Designing a minibinder against an Actinomycetota thioredoxin family protein

The chemical problem at this site is to cover a mixed surface, where aromatic rings and cysteines lie among charged side chains and exposed backbone. Burying the greasy parts is generally favorable, but a polar group that gives up its water needs a new partner. The surface belongs to a thioredoxin family protein from Actinomycetota, and the binder has 84 residues. All structures and binding changes here are computed predictions, not measurements.

Target sequence: MRVELPYFDGCPNWQLADQRPRDALIQAGRDDVRVEHRRVTTPEQAQAAGFRGSPTVLVDGRDPFADQDAPVGLSCRVFRTEAGLAGAPTVEQLFRVLS

Starting binder: MTKEEAKEELKKRLKEQGVDKELLKKYLKSFKEAAKLNPFFQPRMRVDNGPDEPENGSFEIDEDIFEDMDKETAFKIIEEILND

The two are predicted to dock like this:
């Protein structure tokens, strides 16, 4: 399993998305999984990475939180969580997609 | 659409999705910072439901609202909503 964290400076909570995926992997007992970071600054980079806004978590090249039709672009995201709308997925949501 | 129409439609969608003024304020601040850092920034608010929900879809709150507007005008509309 490959986990990528493409990110775009300036949007809220990309830092939380970085820590939350690591915490979820620890909880899943997946100390063998490396997390790769990539800065995204251009539309070409966003298209190449399948980056649909910040924060993005890619699991084996796919974004588990976006539908296939969601537009690629340099934007900020809102996630629906059990606690309401938030700027990043929860550790529980990430655990479900990483385990 | 006109600025007044855009404001009223955005207010309606924000209420429908449960976006309160505190969250909107945080996103406005972040949108302004992102726009300064990168000219390719697109001020979108998309709600992503994740794979565990019955409907595994995304919803853009501001879809088609700001098509013909520059970023400054869009930010002013959001500011007006926050000051209501």
């Amino acid at each position: 399993m490959r986990v990528e964290l493409p990110y775009f400076d300036g949007c809220p909570n990309w830092q939380l998305a970085d820590q939350r995926p690591r915490d979820a992997l620890i909880q899943a007992g997946r100390d063998d999984v490396r997390v790769e970071h990539r800065r995204v600054t251009t539309p070409e980079q966003a298209q190449a990475a399948g980056f649909r806004g910040s924060p993005t978590v890619l699991v084996d090249g796919r974004d588990p939180f976006a539908d296939q039709d969601a537009p690629v672009g340099l934007s900020c995201r809102v996630f629906r969580t059990e606690a309401g709308l938030a700027g990043a997925p929860t550790v529980e949501q990430l655990f479900r997609v990483l385990s | 659409m006109t600025k007044e129409e855009a404001k009223e439609e955005l207010k309606k969608r924000l209420k429908e999705q449960g976006v309160d003024k505190e969250l909107l304020k945080k996103y406005l601040k972040s949108f302004k910072e992102a726009a300064k850092l990168n000219p390719f920034f697109q001020p979108r608010m998309r709600v992503d439901n994740g794979p565990d929900e019955p409907e595994n879809g995304s919803f853009e709150i501001d879809e088609d609202i700001f098509e013909d507007m520059d970023k400054e005008t869009a930010f002013k509309i959001i500011e007006e909503i926050l000051n209501d």

Each variant adds mutations to the template, the best binder so far.

1. Problem: Is predicted binding enhanced by G18H with D48P? Solution: No, diminished, and the model cannot place the binder reliably. Binder Asp48 sits in a strand, pairing its backbone with target Val78 and Arg80 and forming a salt bridge with target Arg77. Proline lacks the amide hydrogen that strand pairing uses, a likely cause, though the loop mutation G18H may contribute.

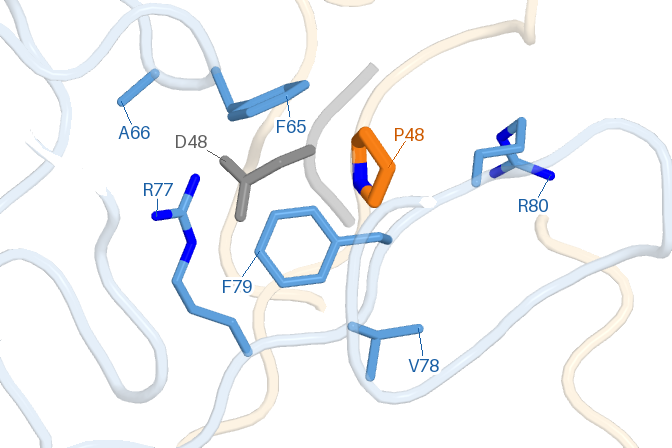
D48P near target Phe65, Arg77, Val78, Phe79 and Arg80, with the old side chain gray, the new one orange and target residues blue. Each close-up shows one of several predicted models, with close polar atoms joined by dashes; the text counts only contacts that most of the models share.

2. Problem: Is the predicted effect of Q17K with N49Y on affinity enhancing, neutral or detrimental? Solution: Neutral. Both positions still hydrogen-bond to target Arg80, binder Lys17 now through its backbone. Binder Tyr49 also rests against that arginine, with no evident benefit.

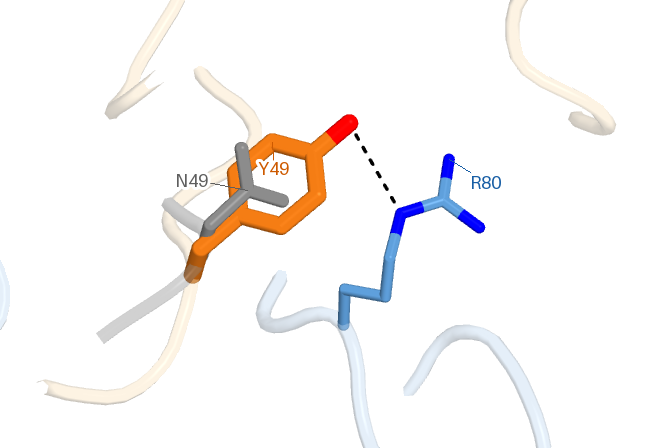
N49Y beside target Arg80.

3. Problem: With D48N and N49Y, does the modelled binder hold on as well as before? Solution: Yes, about as well. Binder Asn48 preserves the strand pairing and replaces the salt bridge to target Arg77 with a hydrogen bond, while Tyr49 lies against target Arg80. The negative charge at 48 appears dispensable.

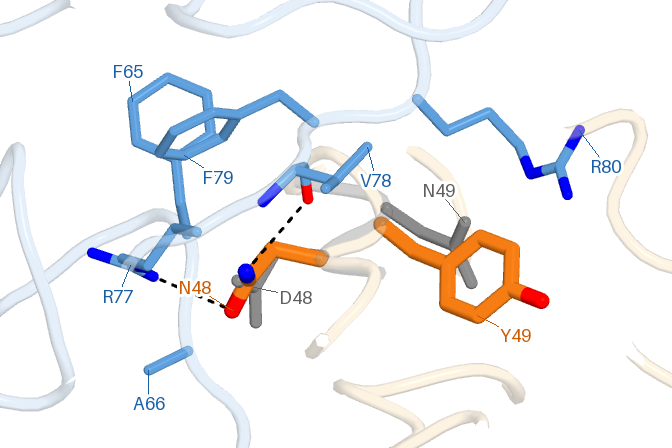
D48N and N49Y near target Phe65 and Arg77 through Arg80.

4. Problem: In the model, do S30Y, D48L and E55K tighten or loosen the complex? Solution: They tighten it, and this becomes the template. Binder Leu48 keeps the strand pairing and nestles against target Arg77 and Phe79. In a binder loop, Lys55 reaches target Phe65, Asp67 and the Pro64 backbone, where glutamate had no lasting contact. Helical Tyr30 covers target Pro12, as serine did. Nonpolar burial and a positive charge near Asp67 are plausible gains, but their shares cannot be separated.

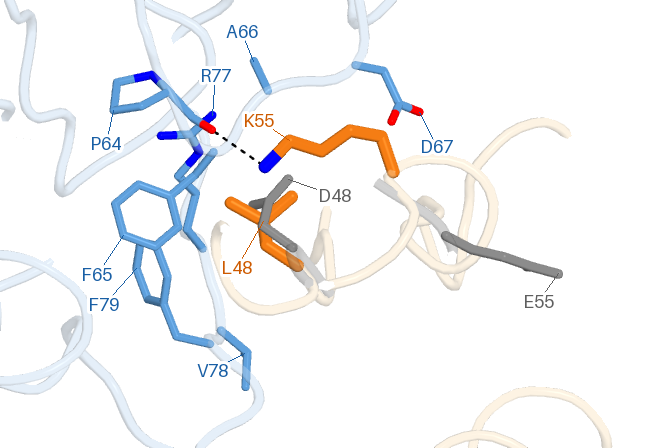
D48L and E55K near target Pro64 through Asp67 and Arg77 through Phe79.

5. Problem: Do F40Y, N49Y and K55Q enhance predicted binding? Solution: No, they diminish it. Binder Gln55 gives up the lysine's contacts, and Tyr40 keeps target Pro43 but loses Thr42. Binder Tyr49 trades a hydrogen bond to target Arg80 for packing. Since earlier variants tolerate N49Y, suspicion falls on the other mutations.

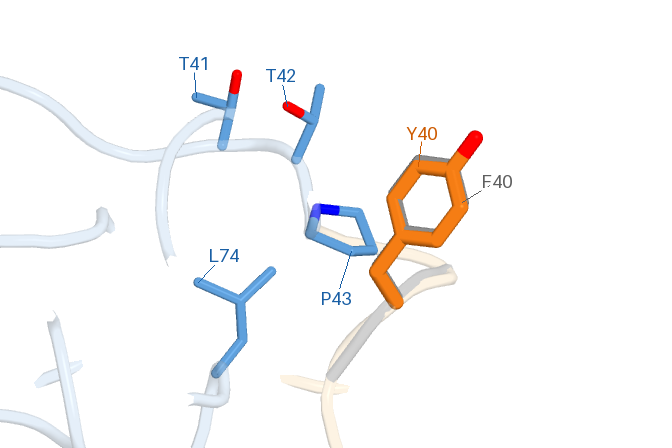
F40Y near target Thr41, Thr42, Pro43 and Leu74.

6. Problem: How should L23N with R46T be classed for predicted affinity? Solution: Strongly detrimental. Binder Thr46 maintains strand pairing with target Val78 but lacks the arginine's salt bridge to target Asp67 and contact with Ala70. Binder Asn23 still meets target Leu85, now setting a polar amide against a greasy side chain. Either change could be costly.

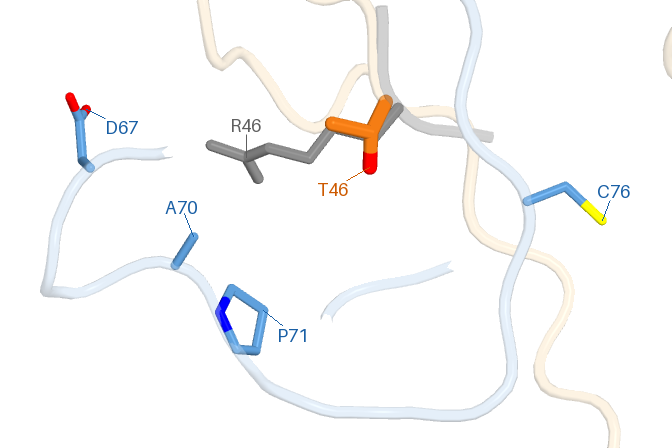
R46T near target Asp67, Ala70, Pro71 and Cys76.

7. Problem: Does the modelled binder keep its hold with Y27A and A34M? Solution: No, it holds on less well. From the binder's second helix, Tyr27 touches target Cys76 and Val78 and hydrogen-bonds to the Arg77 backbone. Alanine does none of this. Binder Met34 simply inherits contacts with target Phe8 and Gly10, so the missing tyrosine is the likelier cause.

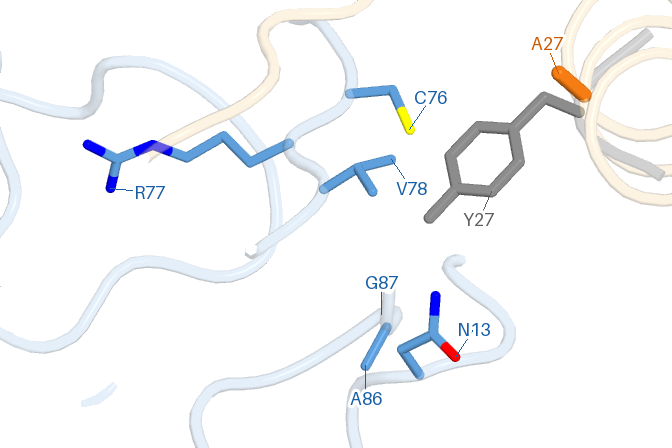
Y27A near target Cys76, Arg77 and Val78.

8. Problem: Do R46G, P51F and E60Q tighten or loosen the computed complex? Solution: They loosen it greatly, leaving no trustworthy placement. Glycine removes binder Arg46's reach to target Asp67 and Ala70 and may destabilize the strand. Phenylalanine may crowd the spot where binder Pro51 meets target Phe65, Gln93 and Val97. Binder Glu60 only grazes the target in the template.

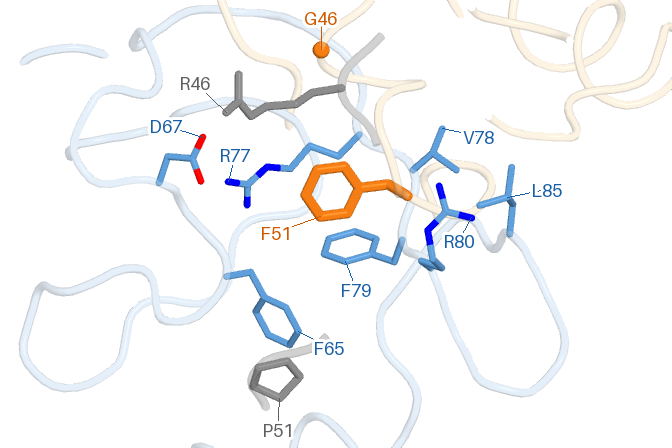
P51F and R46G, laid onto the earlier design's pose, near target Phe65, Asp67 and Arg77 through Arg80.

9. Problem: Is predicted binding enhanced by G57L with D62T? Solution: Yes, enhanced, and both are carried forward. Of these binder loop residues, Leu57 only brushes target Asp67, and position 62 has no persistent contact before or after. Binder Val47 gains packing against target Val78 and Arg80, suggesting an indirect effect that the mutated residues' contacts do not explain.

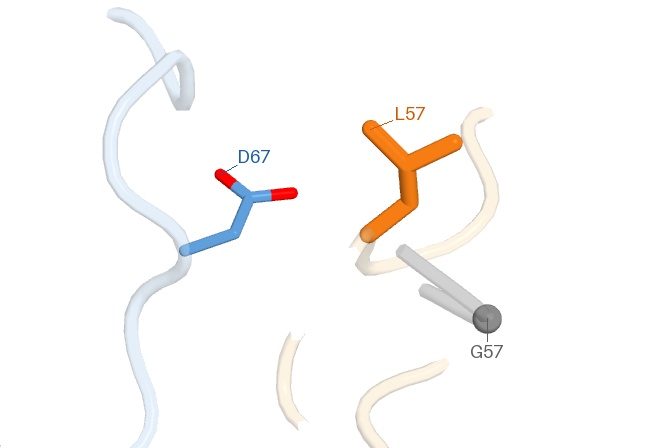
G57L beside target Asp67, with the old binder laid onto the new pose.

10. Problem: Is R46G with P51G enhancing, neutral or detrimental to predicted affinity? Solution: Severely detrimental, with no dependable model of the complex. The binder loses the side chains that meet target Ala70 and the Phe65, Gln93 and Val97 patch. The glycines probably also make this strand and loop too flexible.

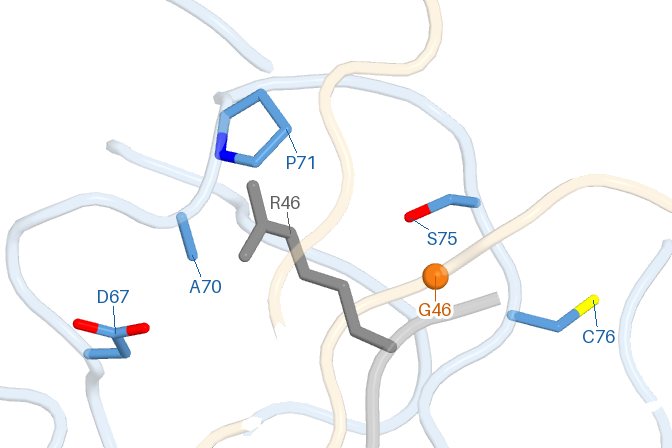
R46G near target Asp67, Ala70, Pro71, Ser75 and Cys76.

11. Problem: Is the modelled binder's hold maintained with F31W and D52E? Solution: Yes, about as well as before. Binder Trp31 takes over the contact with target Cys76, although binder Phe41 loses its own. Binder Glu52 only skims target Arg96, where aspartate forms a salt bridge, so that ion pair seems nonessential.

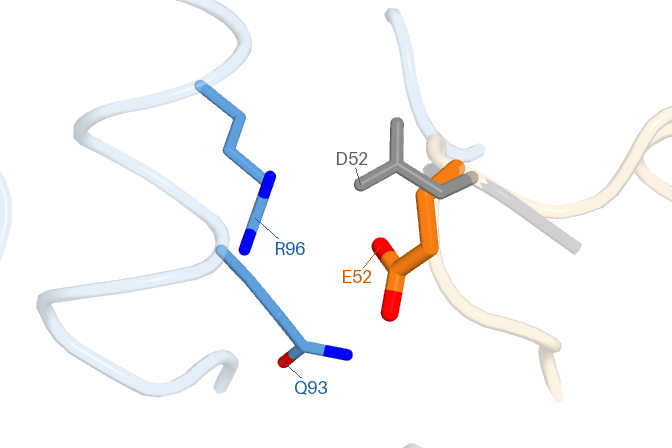
D52E near target Gln93 and Arg96.

12. Problem: In the model, do Q42F and L48I tighten or loosen the complex? Solution: Neither; it is essentially unchanged. Binder Ile48 retains leucine's contacts and adds target Phe65. Binder Phe42 loses the backbone hydrogen bond to target Leu74, while binder Arg44 gains one with target Cys76. These shifts may offset each other.

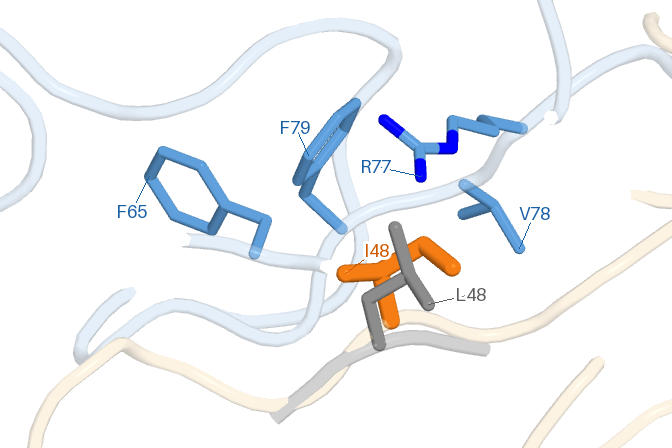
L48I near target Phe65, Arg77, Val78 and Phe79.

13. Problem: Do Y30E, R44P and L48T enhance predicted binding? Solution: No, they diminish it sharply, and the binder's position becomes uncertain. In the template, binder Tyr30 covers target Cys11 and Pro12, Arg44 lies against target Ser75, and Leu48 against target Arg77 and Phe79. Added charge, a constrained loop and reduced nonpolar surface are all possible causes.

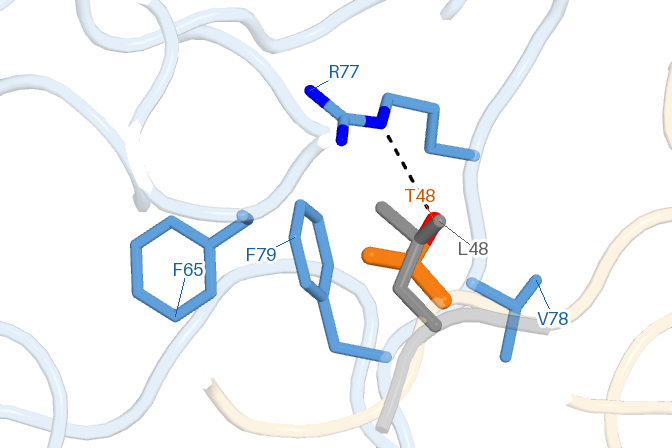
L48T near target Phe65, Arg77, Val78 and Phe79.

14. Problem: How do R44K and R46N together affect predicted affinity? Solution: They are detrimental. Binder Asn46 pairs its backbone with target Cys76 and Val78 but misses Ala70, and Lys44 only grazes target Ser75 and Cys76. Binder Val47 also leaves target Arg80. Backbone pairing apparently cannot replace the arginines' reach.

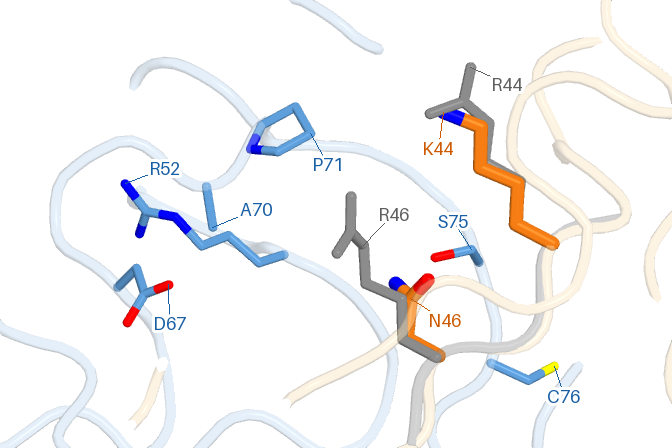
R46N and R44K near target Asp67, Ala70, Ser75 and Cys76.

15. Problem: With Q17E and N38F, does the modelled binder hold on as well? Solution: No, far less well. Binder Glu17 forms a salt bridge with target Arg80 in place of glutamine's hydrogen bonds. Binder Phe38, however, loses asparagine's contact with target Phe8 and its hydrogen bond to the target Thr41 backbone. That loop position probably needs a compact polar group.

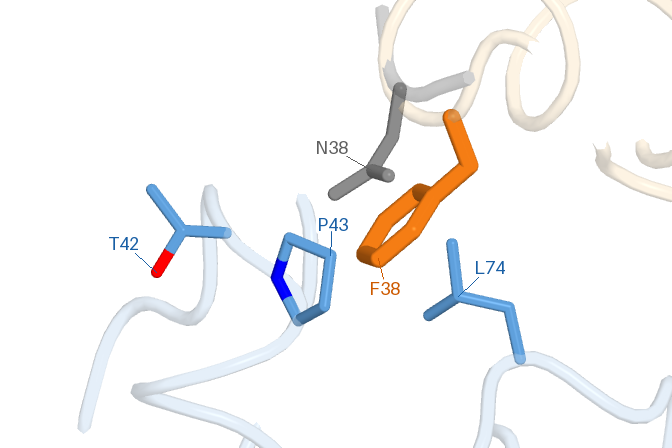
N38F near target Thr42, Pro43 and Leu74, with the old binder laid onto the new pose.

16. Problem: Do F41M and N56S tighten or loosen the computed complex? Solution: They loosen it greatly. The ring of binder Phe41 spans target Phe8, Cys11, Ser75 and Cys76, whereas methionine retains only Phe8. Binder position 56 makes no lasting contact either way, which points to the lost ring.

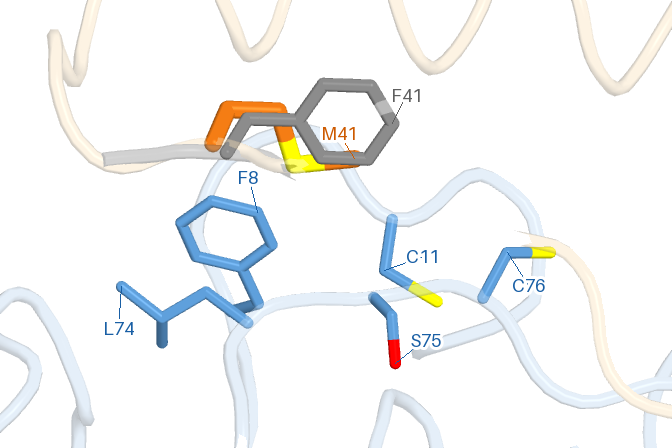
F41M near target Phe8, Cys11, Leu74, Ser75 and Cys76.

17. Problem: Is predicted binding enhanced by F40L with F41L? Solution: No, greatly diminished. Binder Leu40 abandons target Pro43 and Leu74, and Leu41 touches only target Leu74. Binder Tyr27 also loses its grip on target Arg77. Hydrophobicity alone seems insufficient in this loop, where broad, flat rings probably fit better.

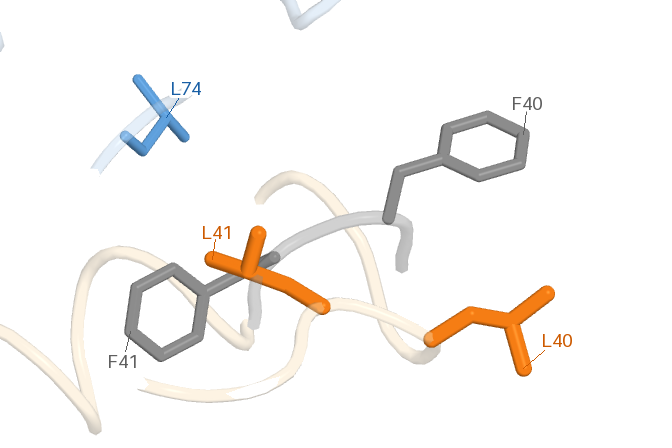
F41L and F40L beside target Leu74, with the old binder laid onto the new pose.

18. Problem: Is Q42E with R46L enhancing, neutral or detrimental to predicted affinity? Solution: Detrimental. Binder Glu42 keeps the backbone bond to target Leu74. Binder Leu46 pairs with the target backbone but loses Ala70, and neighboring Val47 withdraws from target Val78 and Arg80. Arginine's length and charge may suit the target's acidic loop better.

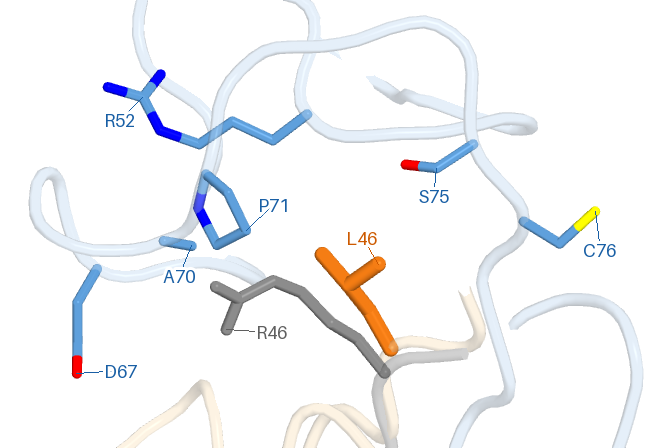
R46L near target Asp67, Ala70, Pro71, Ser75 and Cys76.

19. Problem: Does the modelled binder hold on as well with N49A and D64G? Solution: Yes, and far better, so both are kept. Binder Ala49 only brushes target Phe65 and Arg80, like the asparagine before it, and binder position 64 makes no steady contact. Elsewhere, binder Arg46 gains a hydrogen bond to the target Asp69 backbone, and binder Ser58 settles against target Asp67. The loops may have readjusted, but the contacts hardly explain so large a gain.

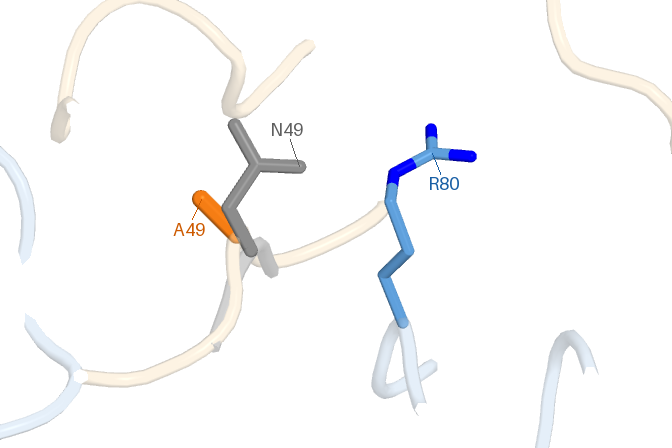
N49A beside target Arg80.

Variant 19 is the best design, carrying S30Y, D48L, N49A, E55K, G57L, D62T and D64G. It is predicted to bind far better than the start, with a confidently modelled interface.

Final binder: MTKEEAKEELKKRLKEQGVDKELLKKYLKYFKEAAKLNPFFQPRMRVLAGPDEPKNLSFEITEGIFEDMDKETAFKIIEEILND

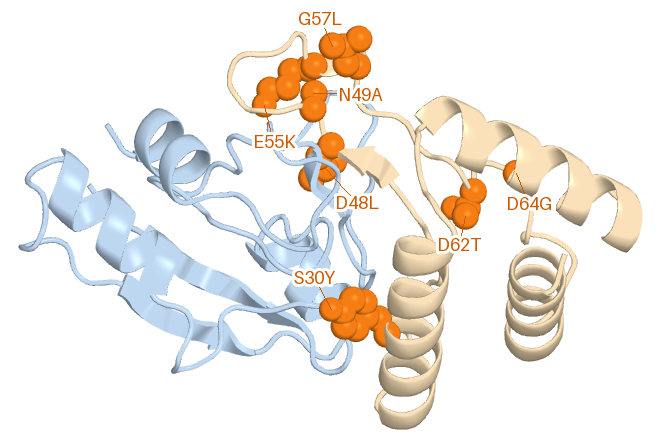
The whole final complex, with the target pale blue, the binder pale orange and side chains that differ from the start as orange spheres.

What does this target want? Because mutations come in groups, individual preferences remain inferences. The predictions favor a binder strand paired with target Val78 and Arg80, carrying arginine at 46 toward target Asp67 and Ala70, and leucine or isoleucine at 48 against target Arg77 and Phe79. They favor binder aromatics around the target's cysteines, especially Phe41 and Tyr27, supported by Tyr30, with Phe40 over target Pro43 and Leu74. Binder Asn38 and Lys55 supply hydrogen bonds to target backbone, while Leu23 and Pro51 cover target Leu85 and Val97, respectively. The best model also has a small alanine at binder position 49.

The predictions argue against proline or glycine in the binder strand, replacing Arg46 or Pro51, trading the key rings for aliphatic side chains, and a bulky ring at 38. Salt bridges from binder positions 48 and 52 appear optional, and a new one from position 17 does not rescue its variant.